# Minibinder substitutions against a peptidase S9A N-terminal domain-containing protein

Target, from unclassified Acidobacteriota: MIFECPNDCSERKLWIEDNPSHKRRLVKEYERSLSISWAPDSRLFFVNDASGSTETLCYIYDAATLKETDLALLIAAGDPESTEFLNVGHSYLNAKRWINSHELFVVLSGHTDEPPLRGFTLRYRVNLNGHVQKLSQHSEEEAQ

Starting 80-residue binder: GLSSEAMRYLFLPVEKDHPDIAKRVRAIQAAKAKGEPTGEEEAKTNRLIIDAAREKLGPEFFDKMVQRLLRQQARNALLN

Co-folded model of the target and the binder:
Amino acid sequence: MIFECPNDCSERKLWIEDNPSHKRRLVKEYERSLSISWAPDSRLFFVNDASGSTETLCYIYDAATLKETDLALLIAAGDPESTEFLNVGHSYLNAKRWINSHELFVVLSGHTDEPPLRGFTLRYRVNLNGHVQKLSQHSEEEAQ
Amino acid sequence: GLSSEAMRYLFLPVEKDHPDIAKRVRAIQAAKAKGEPTGEEEAKTNRLIIDAAREKLGPEFFDKMVQRLLRQQARNALLN
């Protein structure tokens, strides 16, 4: 079981509780809000962390070990063109859903920092073994 | 320094553009599987990977990527 506020709702900590033992392990601390989803086999879960108004980060956790994978690193390694969009000041990386227990549908969106704002949206199918497939890419330059 | 696992994140984006580096990586993996010493060749190959990745990703993002890799590596090392 995964939960945000075990004792005092003033704390912004994400915990996991092991059902047989009732032991709790700290997954991470956060500043604003999280979105969380379990893989179908309950071995991995993702966390989208809206850490500030200018970015969202995404992490994949192994529930047994709490090993963390930074999804941005995986995206950059598998699609180097993503670095342009990961490096802007308004960059929002979200895992949207599990396709299966080892693959994610992922959206990288954002915009430039200064007017005129130029938006982008990139969509990926990501295998956690490292294979990254770009499904679509839209940018400010797209005609209305 | 970056672990072998972390270095993979820097190698993957440049692998197709640098068959010479890819050949070195495969040779290092094979030598490790045989229990042969690889430290000097691995250090040289890692420098080639770093240079290629910095060029491919650009210096600003490369620096950010290295910092995130070091954070991930350090966090995951504490789990044992």

The site on the target combines a strand (Leu66 to Asp70), a nonpolar helical patch (Ala72, Leu73, Leu74, Ala76, Ala77) and a further helical stretch from Pro80 to Asn87. The binder meets it mainly through helices 1 and 4, with some contact from helix 3. All structures here, and every gain, loss or tie, come from computation rather than experiment.

Each mutant is made from the best design so far and compared with it. Residues belong to the binder unless labelled as the target's.

## E5G + F61V + L79V

Glu5 forms a salt bridge with target Lys67, Phe61 packs against target Ala76, Thr83, Leu86 and Asn87, and Leu79 rests on target Leu66 and Lys67. The modelled interaction gets weaker. Val79 keeps its partners, but Gly5 has none and Val61 reaches only target Asn87. The lost charge pair and reduced coverage are both plausible causes.

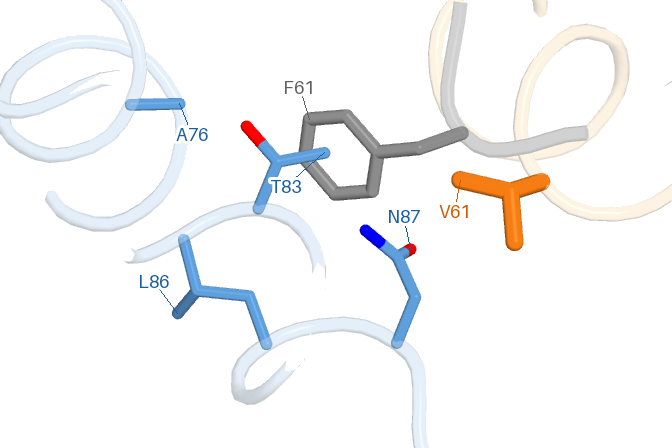
F61V beside target Ala76, Thr83, Leu86 and Asn87, with the old side chain gray, the new one orange and target residues blue. Only one of the repeated predictions is pictured each time, with dashes for its possible hydrogen bonds; a bond that most other predictions lack is treated as absent in the text.

## G1N + Q72T

Gly1 has no steady contact, while Gln72 hydrogen-bonds to the backbone of target Asp70. This mutant is a better predicted binder, and both substitutions carry forward. Asn1 stays off the target and the shorter Thr72 only grazes target Glu68 and Asp70, so the contacts do not explain the gain.

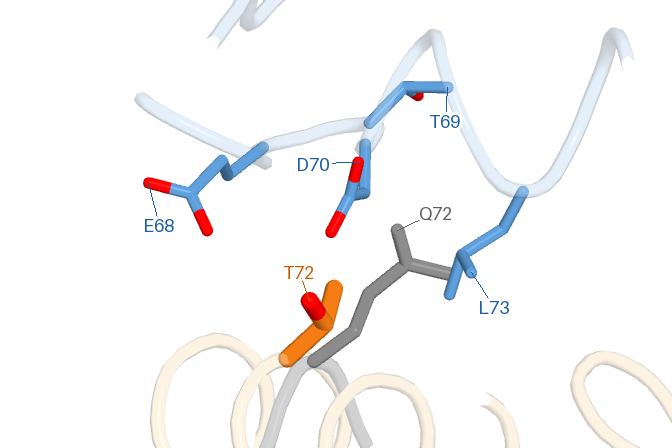
Q72T near target Glu68, Thr69, Asp70 and Leu73.

## P13V + F61K + L69I

Pro13 lies against target Ala77, Phe61 spans target Ala76 to Asn87, and Leu69 touches target Leu73. The result is a predicted gain, and all three are kept. Val13 covers target Ala77 and Pro80, Lys61 lies along target Thr83 and Glu84, and Ile69 retains its partner. Met65 also picks up target Ala76 and Ala77. Fuller nonpolar packing may be responsible, or the removal of a proline from helix 1.

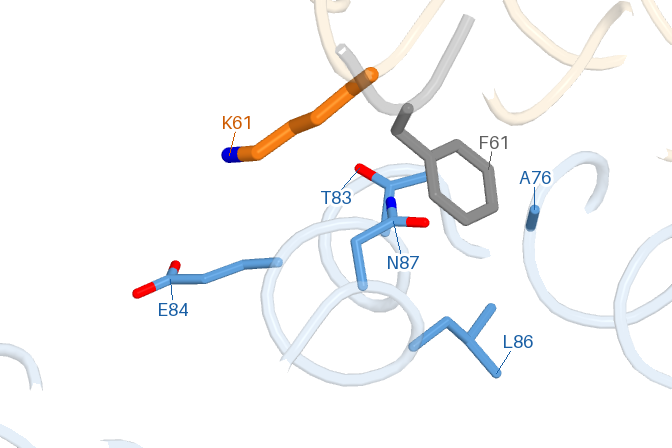
F61K among target Ala76, Thr83, Glu84, Leu86 and Asn87.

## R8N + Y9L + R68W + T72V

Arg8 hydrogen-bonds to the backbone of target Asn129, and Tyr9 covers target Leu73, Leu74 and Ala77. Arg68 pairs with target Asp70 and lies across target Ala72 and Leu73, while Thr72 sits at the margin of contact. The set is predicted to destabilize the complex severely. No reliable binding arrangement emerges, so the new contacts cannot be read and no one substitution can be blamed.

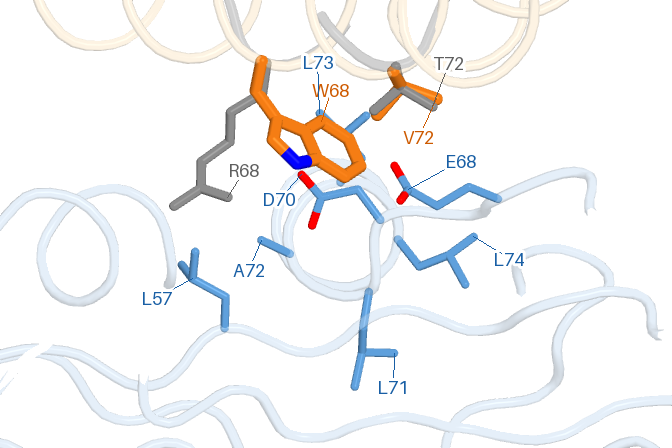
R68W and T72V, overlaid on the earlier pose, near target Glu68, Asp70, Ala72 and Leu73.

## Y9Q + R68K + R75F

Tyr9 and Arg68 both lie on target Leu73. Arg75 forms a salt bridge with target Glu68 and hydrogen-bonds to the backbone of target Val27 and Leu66. A large predicted loss follows, and the binder's placement is again uncertain. Phenylalanine cannot donate arginine's hydrogen bonds, and glutamine offers less nonpolar surface than tyrosine, so both the strand and the patch probably suffer.

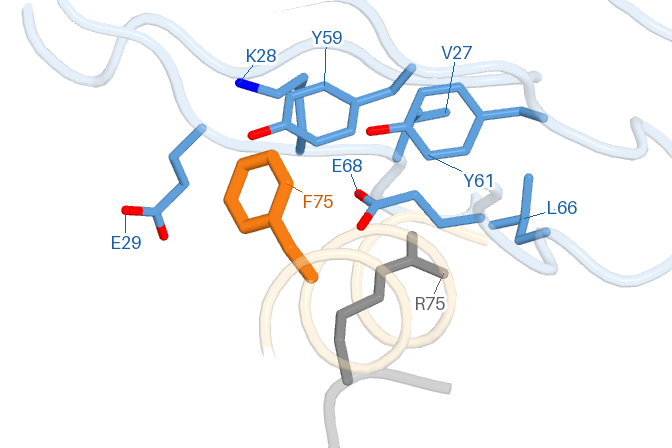
R75F, overlaid on the earlier pose, near target Val27, Leu66 and Glu68.

## K61R + R68V + N76T + L79F

Lys61 touches target Thr83 and Glu84, and Arg68 pairs with target Asp70. Along the strand, Asn76 hydrogen-bonds to the backbone of target Glu68 and Leu79 packs on target Leu66 and Lys67. The modelled interaction gets much weaker. The binder shifts, bringing Arg61 to target Pro80 and Glu81 and Val68 to target Leu73, Thr83 and Leu86. Thr76 and Phe79 lose contact, suggesting that the end of helix 4 has let go of the strand.

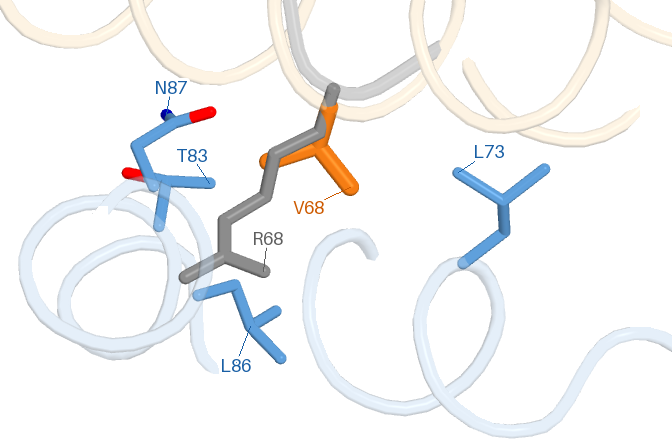
R68V near target Leu73, Thr83, Leu86 and Asn87, with the old binder overlaid on the new pose.

## P59A + T72Q

Pro59 has no steady contact, and Thr72 brushes target Glu68, Asp70 and Leu73. The pair is predicted to be harmless but no better, and is not kept. Ala59 remains off the target, while Gln72 restores the hydrogen bond to the backbone of target Asp70 and packs on target Leu73. That bond appears to be optional.

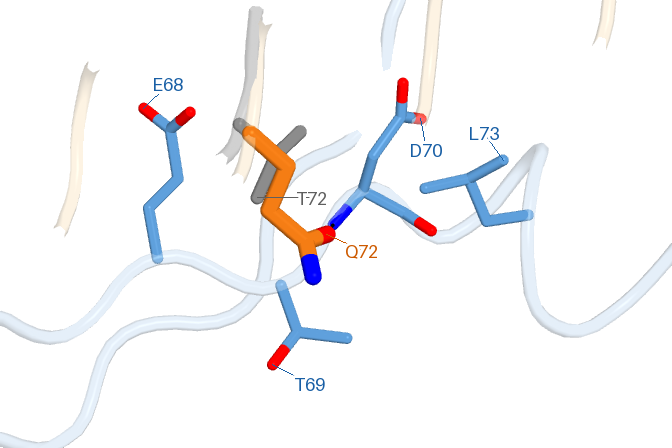
T72Q near target Glu68, Thr69, Asp70 and Leu73.

## K64E + M65Q + R68Q

Lys64 touches target Asn87, Met65 covers target Leu73, Ala76 and Ala77, and Arg68 pairs with target Asp70. This is a far poorer predicted binder, with no dependable placement. It likely suffers from putting a polar amide over the nonpolar patch and from losing positive charge opposite an acidic surface.

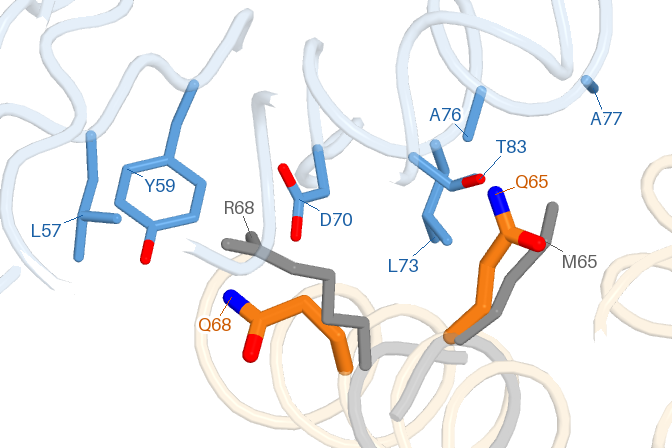
R68Q and M65Q, overlaid on the earlier pose, near target Asp70, Leu73, Ala76 and Ala77.

## E5W + R8T + L57T

Glu5 and Arg8 link helix 1 to target Lys67 and Asn129, while Leu57 lightly touches target Pro80 and Thr83. The substitutions are predicted to be very harmful. Neither Trp5 nor Thr8 finds a steady partner, and Thr57 only grazes target Asn87. Helix 1 slides toward target Ala76 and Pro80, perhaps because the polar links that positioned it are gone.

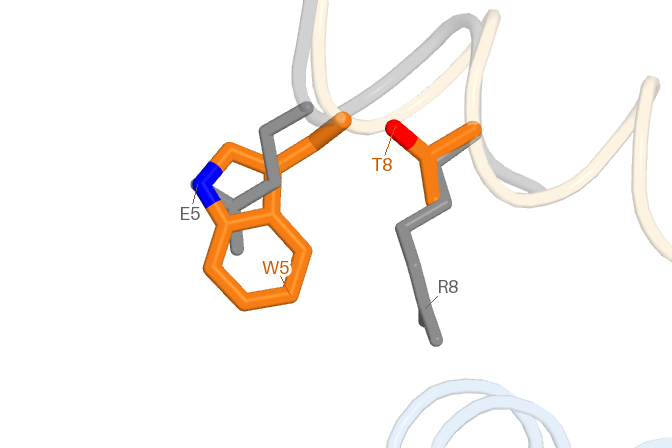
E5W and R8T, with the old binder overlaid on the new pose and no target residue near enough to draw.

## V13L + K56R + R71Y

Val13 packs on target Ala77 and Pro80, Lys56 also touches target Pro80, and Arg71 forms a salt bridge with target Glu68. The mutant shows a predicted loss. In a displaced pose, Leu13 meets target Asn87, Arg56 skims target Thr83 and Glu84, and Tyr71 has no partner. Leucine may be too large for valine's niche, and tyrosine cannot replace the charge pair.

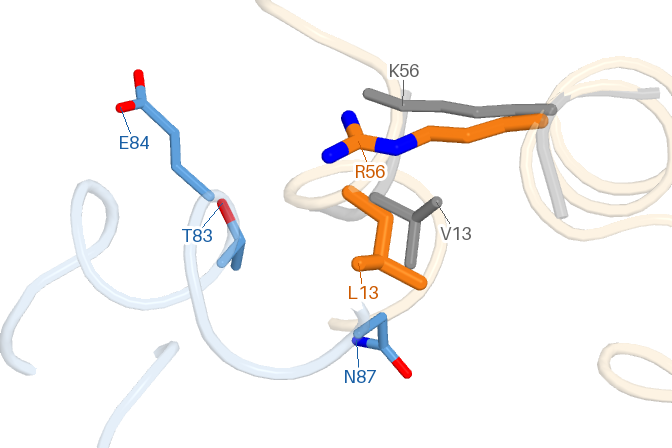
V13L and K56R near target Thr83, Glu84 and Asn87, with the old binder overlaid on the new pose.

## T72K + N76M

Thr72 makes only glancing contact, whereas Asn76 packs on target Lys67 and Glu68 and hydrogen-bonds to the latter's backbone. The changes are predicted to destabilize the complex. Lys72 gains a salt bridge and a backbone hydrogen bond with target Glu68, but Met76 loses contact and the binder moves. The new charge pair apparently cannot make up for the asparagine's hold on the strand.

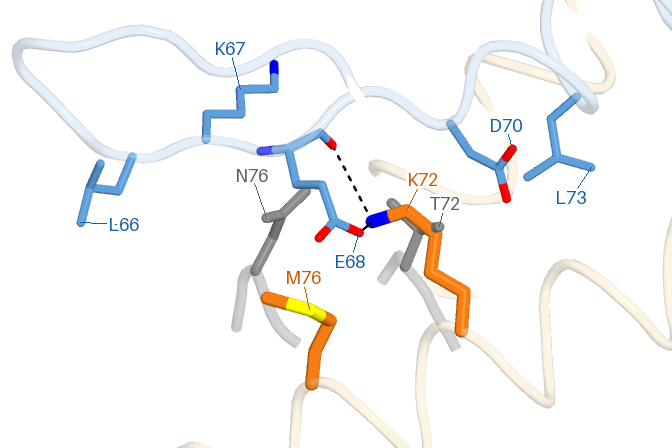
T72K and N76M near target Leu66, Lys67, Glu68, Asp70 and Leu73.

## K61E + R75E

Lys61 lies along target Thr83 and Glu84, and Arg75 engages target Glu68 and the nearby backbone. Reversing both charges weakens the modelled interaction. Glu61 packs on target Thr83 and hydrogen-bonds to target Asn87, but Glu75 hardly reaches target Glu68, and Arg68 loses its salt bridge. Replacing Arg75's bonds with an acid facing another acid is the likelier cost.

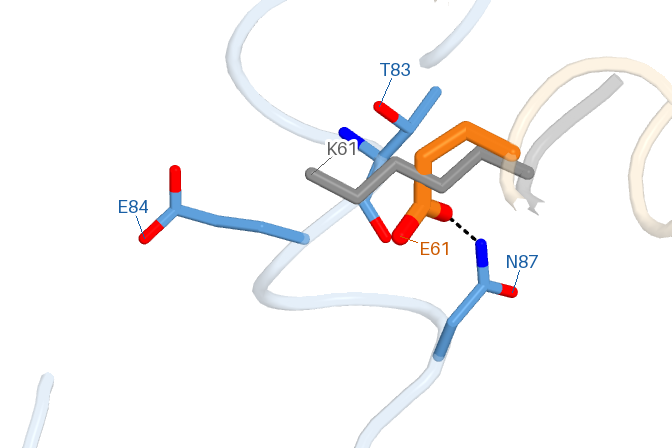
K61E beside target Thr83, Glu84 and Asn87.

## L12V + V13M + L57M + M65L

Leu12, Val13 and Met65 converge on target Ala77, with Leu57 close to target Pro80 and Thr83. The mutant is a poorer predicted binder. The pose changes, with Val12 moving to target Pro80 and Thr83 and the other three ending up at or near target Asn87. Every replacement is nonpolar, which suggests that shape matters here as well as hydrophobicity.

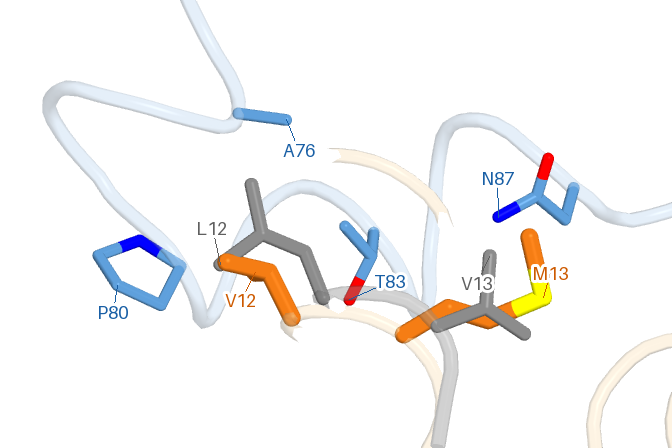
L12V and V13M near target Ala76, Pro80, Thr83 and Asn87, with the old binder overlaid on the new pose.

## R8E + K64N + R68Q

Arg8 bonds to target Asn129, Lys64 touches target Asn87, and Arg68 spans target Asp70, Ala72 and Leu73. The predicted loss is large. Glu8 and Asn64 have no steady partners, Gln68 merely brushes target Leu73, and Met65 leaves target Leu73 and Ala77. The shorter side chains probably lack the reach, and their lost positive charge may add to the cost.

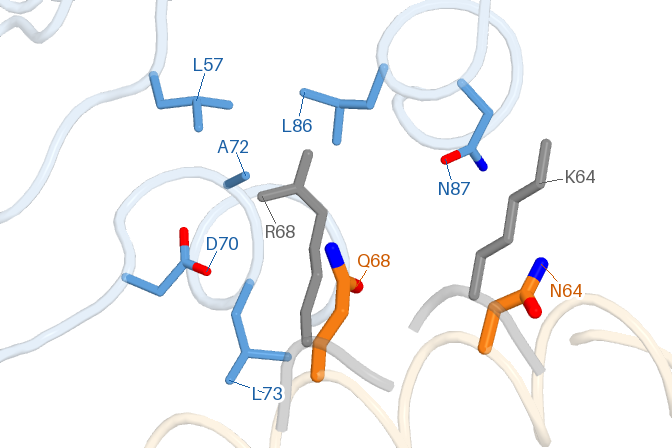
R68Q and K64N near target Asp70, Ala72, Leu73, Leu86 and Asn87.

## L12I + R68W

Leu12 rests on target Ala77, and Arg68 combines its salt bridge to target Asp70 with packing on target Ala72 and Leu73. Predicted binding is essentially unchanged, and the pair is not kept. Ile12 retains target Ala77 and adds target Gly130. Trp68 hydrogen-bonds to target Asp70 and covers target Ala72, Leu73 and Ala76. A broad ring with a hydrogen-bond donor can apparently stand in for arginine, so R68W alone is unlikely to explain the earlier loss it was part of.

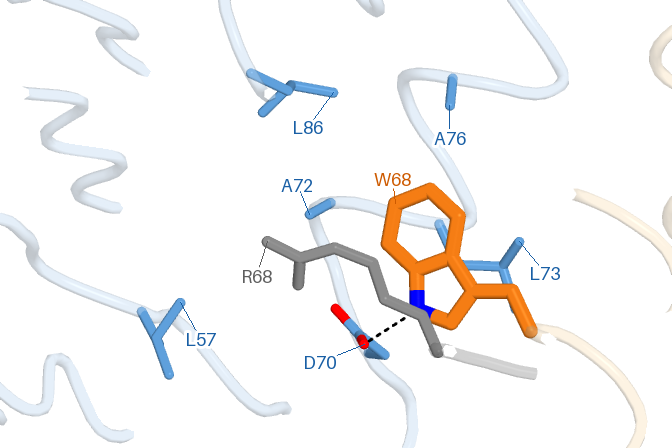
R68W among target Asp70, Ala72, Leu73 and Ala76.

## S3T + I28V + K61H + T72Q

Ser3 and Ile28 have no steady contacts, Lys61 touches target Thr83 and Glu84, and Thr72 grazes the strand. The set is predicted to stabilize the complex, and all four carry forward. His61 packs on target Thr83 and Asn87 and hydrogen-bonds to the latter, while Gln72 regains its bond to the backbone of target Asp70. Thr3 and Val28 stay off the target. Since T72Q brought no gain earlier, His61 is a plausible contributor, though it is not isolated and Glu61 made similar contacts.

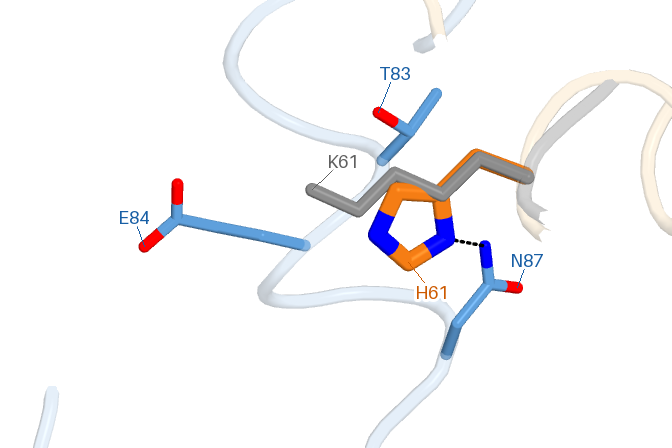
K61H beside target Thr83, Glu84 and Asn87.

## K56A + R68H

Lys56 packs on target Pro80, and Arg68 still spans target Asp70, Ala72 and Leu73. The modelled interaction weakens sharply. Ala56 has no partner, while His68 hydrogen-bonds to target Asp70 and touches target Leu73 but misses target Ala72. A hydrogen bond from position 68 may be insufficient without broad packing, although K56A could share the blame.

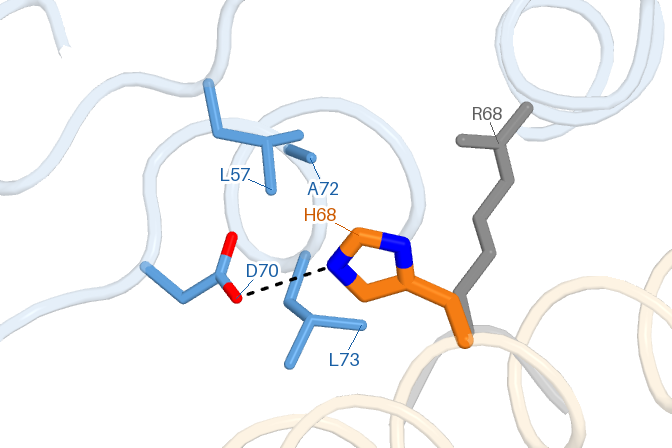
R68H near target Leu57, Asp70, Ala72 and Leu73.

## The best design and what the target wants

The best design overall is the S3T + I28V + K61H + T72Q mutant: NLTSEAMRYLFLVVEKDHPDIAKRVRAVQAAKAKGEPTGEEEAKTNRLIIDAAREKLGPEHFDKMVQRILRQQARNALLN

It differs from the start by G1N + S3T + P13V + I28V + F61H + L69I, with position 72 back at glutamine. It is a far better predicted binder than the starting design, and its interface is modelled with confidence.

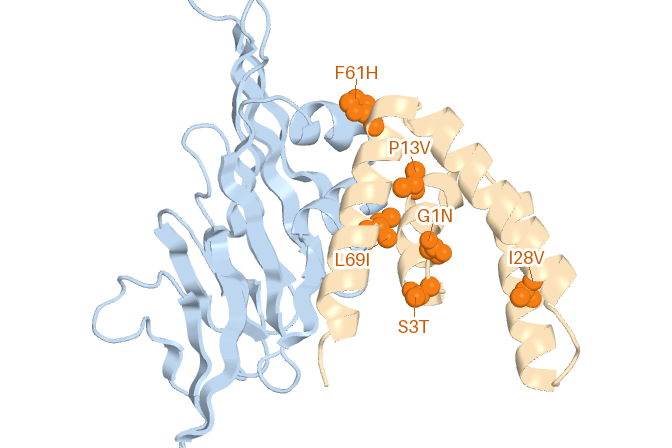
The final complex, with the target pale blue, the binder pale orange and side chains that differ from the start as orange spheres.

The predictions favor closely fitted nonpolar packing over target Leu73, Ala76, Ala77 and Pro80, supplied by Tyr9, Leu12, Val13, Met65 and Ile69. Position 68 does best with a large side chain, arginine or tryptophan, that bonds to target Asp70 while covering target Ala72 and Leu73. Histidine at 61 suits target Thr83 and Asn87, and position 72 accepts glutamine or threonine.

They also favor keeping the polar links around this core: Glu5 to target Lys67, Arg8 to the backbone of target Asn129, and Arg75 and Asn76 to the strand around target Glu68. Changes to avoid include smaller residues at 68, larger ones at 13, polar ones at 9 or 65, acids at 8, 64 or 75, and replacements at 5, 75 or 76 that give up those links. Each was tested only alongside other substitutions, so these preferences are inferred from combinations.